Side-chain replacements in a minibinder against TsaE

The target was the tRNA threonylcarbamoyladenosine biosynthesis protein TsaE from the Patescibacteria group.

Target sequence: MRLKIIAGLEFGNRKSIWYYLFMDVVTKTIEETKKVAEKFLAELLSRKDEATLVALSGDLGSGKTTFVQQCAKIFGIESKVTSPTFVIMKKYPIPEFSKRSNLNALRFFVHIDAYRLKSGEELLKLNWQELISDPQNLIFIEWPENVMSVMTQNALQISFKSLDETKRRIVL

Starting binder sequence: QMTLADVEKELKKLFKRLKKGENLEKLLEELMELYEDQEEIGKEAGGGPIDDFVDDYQKIRKEMKKFFRQLMEKLEKQ

Computed backbone of the complex, before any changes:
Amino acid sequence: MRLKIIAGLEFGNRKSIWYYLFMDVVTKTIEETKKVAEKFLAELLSRKDEATLVALSGDLGSGKTTFVQQCAKIFGIESKVTSPTFVIMKKYPIPEFSKRSNLNALRFFVHIDAYRLKSGEELLKLNWQELISDPQNLIFIEWPENVMSVMTQNALQISFKSLDETKRRIVL
Amino acid sequence: QMTLADVEKELKKLFKRLKKGENLEKLLEELMELYEDQEEIGKEAGGGPIDDFVDDYQKIRKEMKKFFRQLMEKLEKQ
Repeated sequence: MRLKIIAGLEFGNRKSIWYYLFMDVVTKTIEETKKVAEKFLAELLSRKDEATLVALSGDLGSGKTTFVQQCAKIFGIESKVTSPTFVIMKKYPIPEFSKRSNLNALRFFVHIDAYRLKSGEELLKLNWQELISDPQNLIFIEWPENVMSVMTQNALQISFKSLDETKRRIVL
Repeated sequence: QMTLADVEKELKKLFKRLKKGENLEKLLEELMELYEDQEEIGKEAGGGPIDDFVDDYQKIRKEMKKFFRQLMEKLEKQ
């Protein structure tokens, strides 16, 4: 049964539900971040001729890595997902039992942290062209502004902002 | 039955009605229905649709979010 109640069709006092539906959300907890990640992945379409690229912008501590961790957990990739700040890139196989019919062509979850990179040329040295051309790859990249020259026009943009010690704004 | 082109056409009508000053809460309700209609189109496409479809799908989603923000700006000023 579709949960029309979650759609927040009750106007007036349900502004947070509307913002959630249109993916401009203030989160206070990891569980709320998980709900944002669930909606994002449920609506995502994989591509036929190239990787799906998700660019995560925001300051340190703004929730980027947490969002990637929740996406990985939703795919059934266990708690090994940590920010690859020092190794730059980690590639995880997506379990065959993933129940995401909209993403069933995906085989690899790729997490890149460009914080330490100075230009897109450093990604090119890591076989970026092979990586981005493979439609089996779902790529999450943190700090895309450091590698702008290799970001594709079709990259999905997610912005993160820390509002206080616990609150984050996530805009997709 | 409904196609991405149908969704885009209806969204353009919503933009015109917003500029004409129609009831904001009714427009929001209609936007939410249109969003759900597009969600079903995406589910029916399944994994691996051609890239042009994905581009159009994402473009329309982006326009819906733009409409939502404009609508909420007006609603919050009331």

All structures and binding effects described here were predicted by computation, and none was measured.

1. The first mutant of the starting design was E29->V/E36->V/R61->K. The binder's E29 and E36, in helix 2, had no regular partner on the target, while R61, in helix 3, only grazed target E43. The mutant was a poorer predicted binder than its parent, the best design up to that point, and was discarded. V29 stayed clear of the target, V36 lay against target R2, and K61 formed a salt bridge with target E43. Binder contacts with target R47 and D49 were lost elsewhere, but the decline could not be traced to any one replacement.

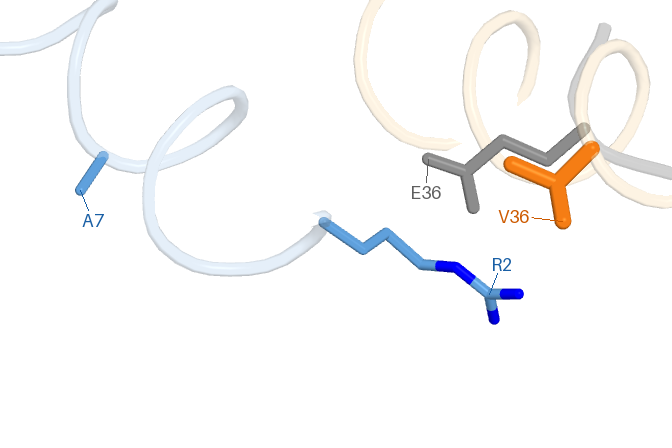
E36->V near target R2 and A7, with the old side chain in gray, the new one in orange and target residues in blue, as in all the close-ups. In every panel, a dashed line is a polar contact in that particular model; the description keeps to bonds found in a majority of the models.

2. M32->F altered a helix 2 methionine that rested on target F22. The modelled interaction got weaker, and the parent was kept. The new ring met target W18 and L21 instead of F22, and binder D51 lost its hold on target D49. The site was hydrophobic, but a bulky, rigid ring probably fitted it less well than the flexible methionine.

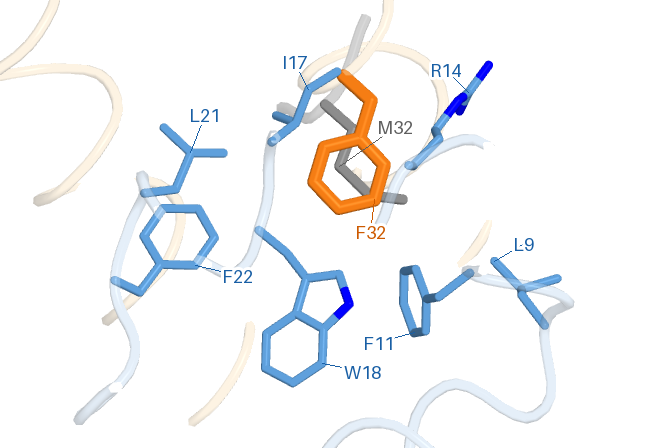
M32->F among target residues including W18, L21 and F22.

3. F68->I/R69->K/M72->Q changed a stretch of helix 3. In the parent, F68 lay against target W18, Y19 and F22, M72 against target K15, W18 and Y19, and R69 only brushed target D24 and V171. The combination was predicted to be severely damaging and was dropped. No reliable arrangement of the complex emerged, so new contacts could not be read. Shrinking F68 and making position 72 polar may together have stripped the nonpolar cover from the target's aromatic patch.

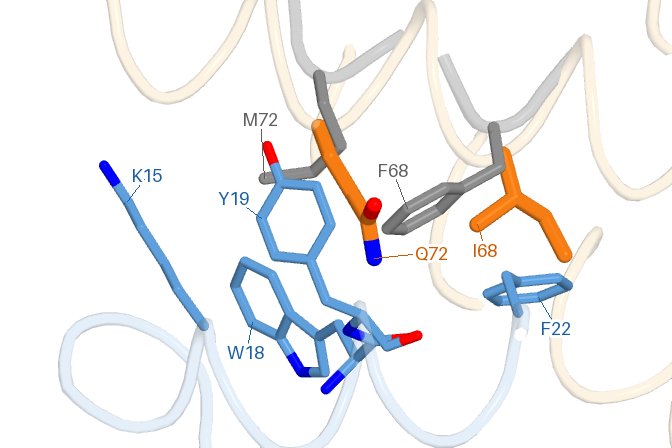
M72->Q and F68->I beside target K15, W18, Y19 and F22, with the mutant superimposed on the parent's pose.

4. F68->L changed only the phenylalanine that spanned target W18, Y19 and F22. This mutant was far inferior by the score and was not retained. Leucine reached only F22, and the binder's L31 and M32 lost that residue as well. Hydrophobicity alone was evidently insufficient: the broad aromatic face was probably needed to bridge the target's rings and to support the packing of helix 2.

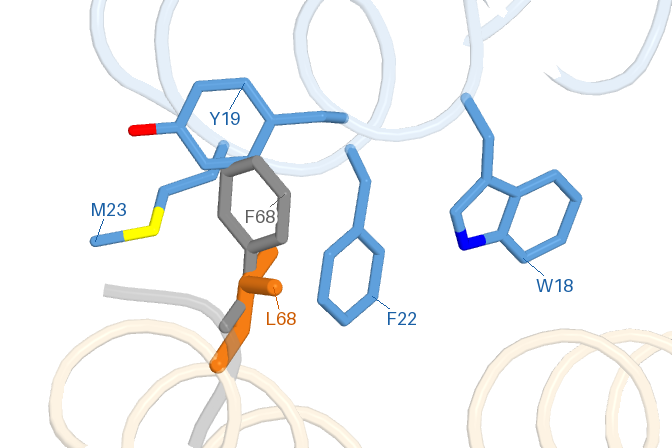
F68->L with target W18, Y19, F22 and M23.

5. V54->S replaced a helix 3 valine that sat against target L45 and R47. The result was a much poorer predicted binder, and the valine stayed. The mutant could not be placed on the target with confidence. A small polar serine would give little cover to target L45, so the loss of nonpolar packing on this target loop was a plausible cause.

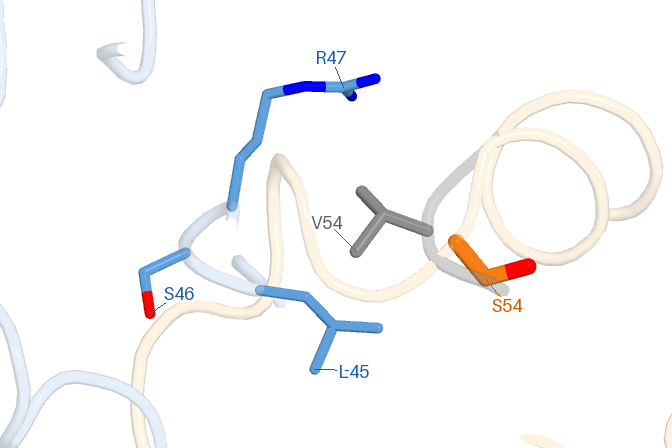
V54->S next to target L45, S46 and R47, with the mutant overlaid on the parent's pose.

6. G47->S added a side chain in the binder loop before helix 3, where glycine lightly touched target S46, S101, N102 and N104. The modelled interaction became much weaker, and the parent stood. The serine met target N104 and hydrogen-bonded to it, but the binder's L31, M32 and Y35 all lost target F22, while helix 2 picked up contacts with target R14 and I17. The new hydrogen bond seemed to come with a shift of the binder that cost valuable hydrophobic packing.

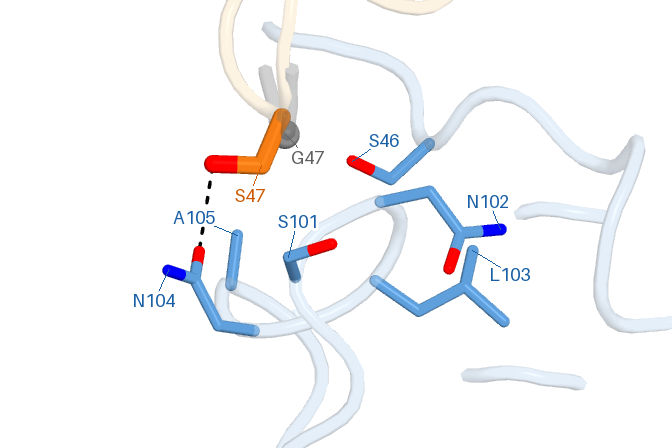
G47->S near target S46 and the segment from S101 to A105.

7. M32->V put a short, branched side chain in place of the methionine that contacted target F22. The replacement was predicted to be advantageous, and this mutant became the parent. Valine kept F22 and also reached target W18 and L21. Since phenylalanine had reached W18 and L21 too and fared worse, the benefit probably came from a compact shape that let helix 2 settle against the target helix.

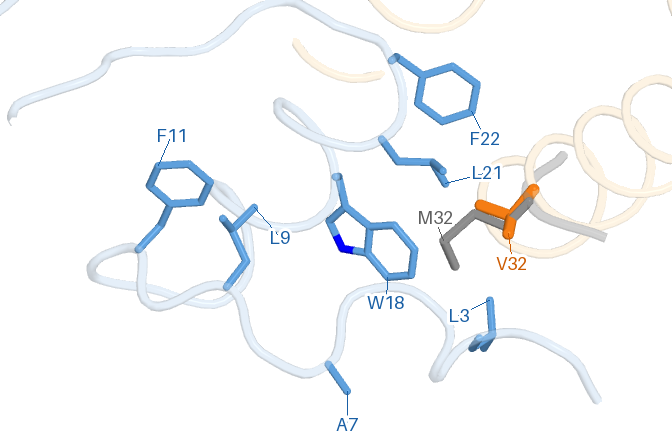
M32->V among target residues including W18, L21 and F22.

8. In D37->L/G47->Y/R69->D, the original D37 of helix 2 had no lasting target contact, G47 skimmed target S46, S101 and N102, and R69 by now formed a salt bridge with target D24 while lying near target R169. The set was predicted to be very harmful and was rejected. No dependable model of the complex was obtained. Tyrosine may have crowded the space between the loops, and aspartate at 69 would be expected to repel target D24, but their effects could not be separated.

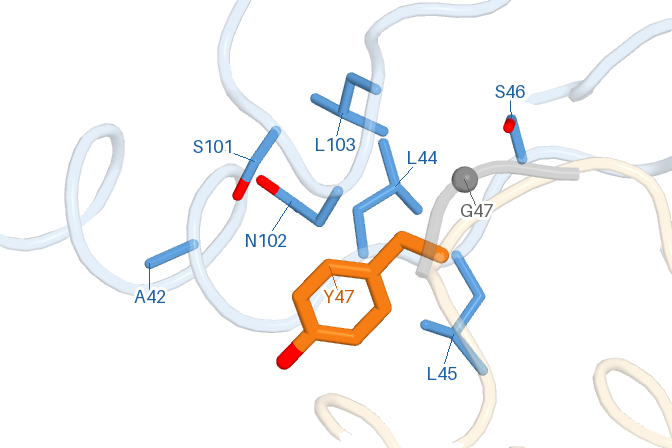
G47->Y near target L45, S46, S101 and N102, with the mutant placed on the parent's pose.

9. L28->K/E29->K/G48->I affected helix 2 and the following loop. L28 had leaned on target W18, E29 had no consistent partner, and the backbone of G48 had hydrogen-bonded to target S46. By the score the mutant was greatly inferior, and it was set aside. K28 still met W18 and K29 found no partner, while I48 touched target A105 without the bond to S46. The branched isoleucine may have distorted the loop, and the lysines brought positive charge toward the region of target R14 and K15. Either could have contributed.

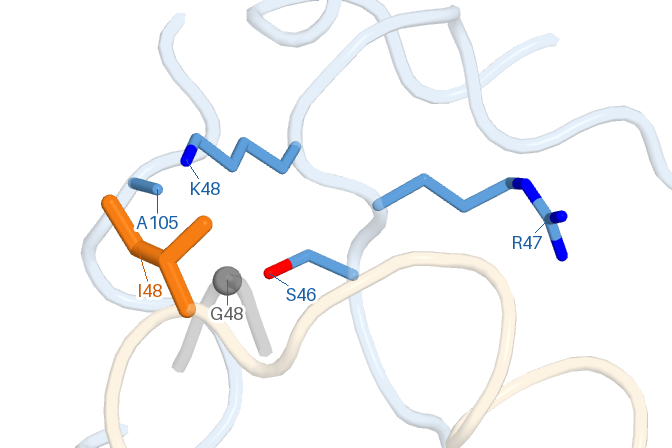
G48->I with target S46, R47, K48 and A105.

10. I50->E introduced an acid at a binder loop position where isoleucine made only glancing contact with target K48. The modelled interaction got stronger, and the mutant was carried forward as the parent. The glutamate lay along K48 and formed a salt bridge with it, and the neighbouring binder D51 gained a salt bridge with target R47 and contact with K48. Matching the charge of this basic pair apparently outweighed both the nearness of the acidic target D49 and the loss of contact between binder V54 and R47.

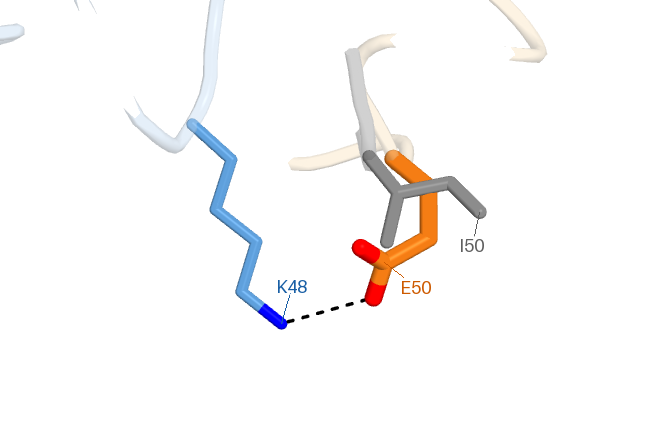
I50->E beside target K48.

11. The next mutant was L28->G/D55->N/R61->K. In the parent, L28 rested on target W18, D55 formed a salt bridge with target R47 and a hydrogen bond with target N154, and R61 formed a salt bridge with target E43. The mutant was a better predicted binder and became the parent, with all three replacements. G28 hardly reached W18, N55 hydrogen-bonded to both R47 and N154, and K61 kept the bridge to E43. Binder E25 and E29 gained salt bridges with target R14, although V32 lost target F22 and D51 lost its bridge to R47. Removing the leucine may have let the start of helix 2 approach R14, but no replacement could be credited alone, and R61->K had also been part of the unfavorable first mutant.

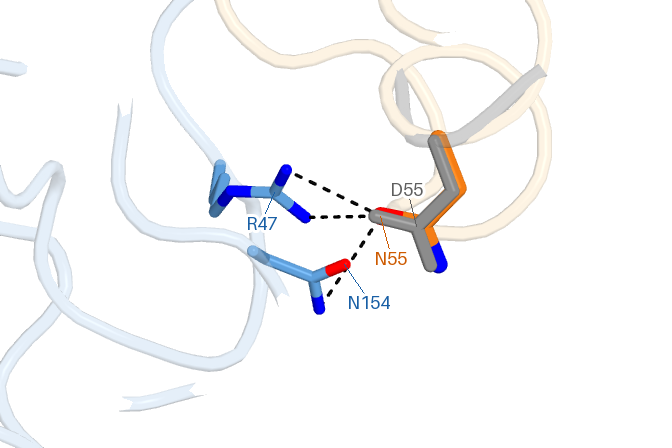
D55->N with target R47 and N154.

12. L18->V/G47->A/Y57->F combined three modest changes. Binder L18, in helix 1, made no regular target contact, G47 grazed target S101, N102 and N104, and Y57, in helix 3, lay on target L45 and hydrogen-bonded to the backbone of target E43. The set was predicted to be tolerated, with essentially no change, so the parent remained. V18 stayed out of the interface, A47 touched the target only lightly, and F57 kept L45 without the hydrogen bond. New backbone bonds from the binder loop to target S46 and K48 may have offset this loss and the reduced packing of binder D51. In this setting, at least, position 47 accepted a methyl group.

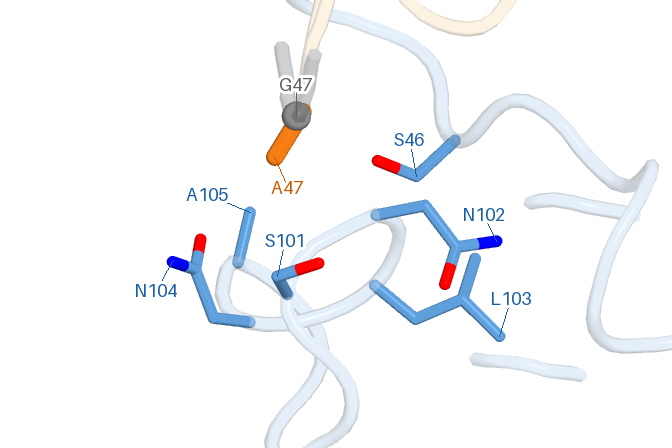
G47->A near target S46 and the segment from S101 to A105.

13. E39->I/N55->Y/F68->P involved binder E39, which sat against the similarly charged target E43, N55, which hydrogen-bonded to target R47 and N154, and F68, which covered target W18, Y19 and F22. Predicted binding was far poorer, and the mutant was abandoned. It yielded no trustworthy binding geometry. Proline was a likely contributor, since it removed the ring that even leucine had failed to replace and would tend to kink helix 3, although the other replacements may have added to the loss.

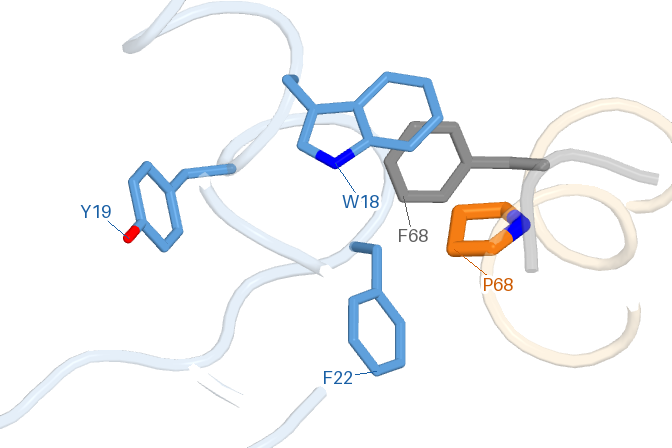
F68->P beside target W18, Y19 and F22.

14. In G28->L/V32->F/D51->N, the parent's G28 was just within reach of target W18, and V32 contacted target W18 and L21. Binder D51 lay along target R47, K48 and D49 and hydrogen-bonded to the backbone of the last two, despite the nearby acids D49 and E50 of the target. The modelled interaction weakened sharply, and the replacements were not kept. L28 and F32 both met W18, but the salt bridges from binder E25 and E29 to target R14 disappeared. N51 touched target R47 and E50 without the backbone hydrogen bonds. Added bulk may have held helix 2 away from R14, in keeping with the earlier result for phenylalanine at 32, and the loss of the aspartate's bonds may have compounded this.

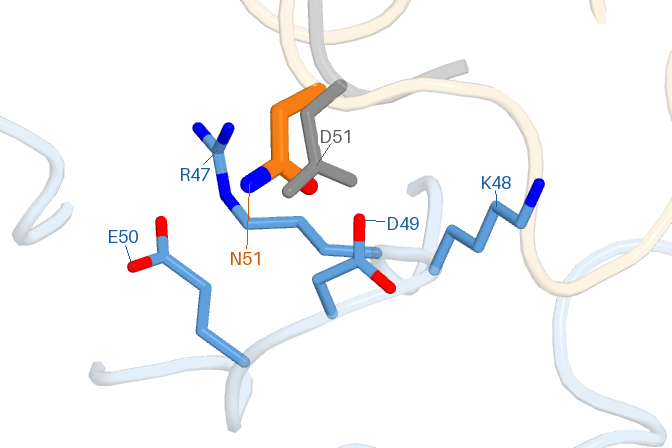
D51->N with target R47, K48, D49 and E50.

15. E29->Y/E36->V/K61->Y replaced charged binder residues that formed salt bridges with target R14, R2 and E43, respectively. These replacements were predicted to be highly damaging, and the parent was retained. Y29 and Y61 still lay against R14 and E43, but without ion pairing, and V36 lost touch with the target. Simple packing appeared to be a poor substitute for complementary charge, although the share of each bridge was unknown.

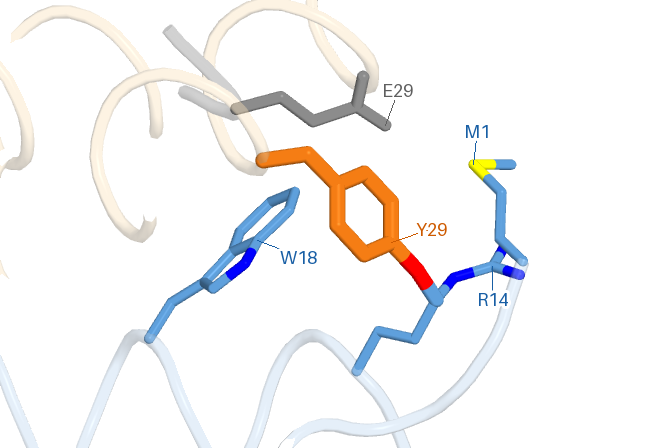
E29->Y with target M1, R14 and W18.

The best design overall was mutant 11, which carried L28->G/M32->V/I50->E/D55->N/R61->K relative to the start. It was a far better predicted binder than the starting design, and its interface was modelled with confidence.

Final binder sequence: QMTLADVEKELKKLFKRLKKGENLEKLGEELVELYEDQEEIGKEAGGGPEDDFVNDYQKIKKEMKKFFRQLMEKLEKQ

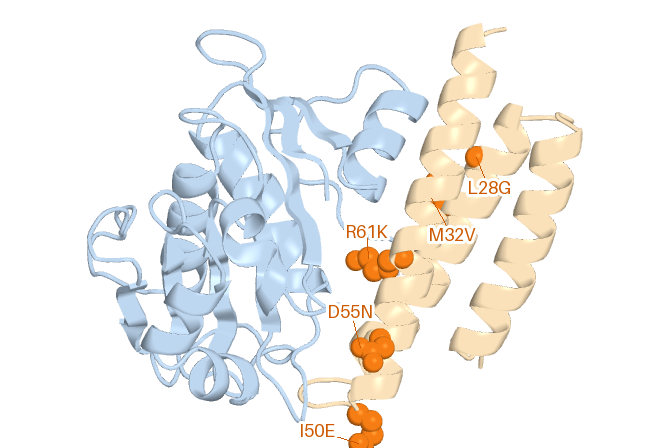
The whole final complex, with the target in pale blue, the binder in pale orange and the side chains that differ from the start as orange spheres.

Taken together, the predictions favored a binder that covered two nonpolar regions of TsaE. On the helix bearing target W18, Y19, L21 and F22, they favored an aromatic ring at binder position 68 and a compact valine at 32, with L31, Y35 and M72 completing the contact. At target L45, they favored a nonpolar side chain at binder position 54, flanked by the rings of F53 and Y57.

Around these regions, the predictions favored complementary polar groups, most clearly a glutamate at binder position 50 facing target K48. Support was less direct for binder acids at 25 and 29 facing target R14 and at 36 facing target R2, for a basic residue at 61 facing target E43, and for hydrogen bonds from binder D51 and N55 to the target loop at R47 to D49. Glycine at 28 was also favored only as part of a combination. The binder loop fared best with glycine at 48 and glycine, or possibly alanine, at 47. The changes to avoid, by these predictions, were loss of the ring at 68, a bulky ring at 32, serine at 54 or 47, and the joint exchange of salt-bridging residues for uncharged ones.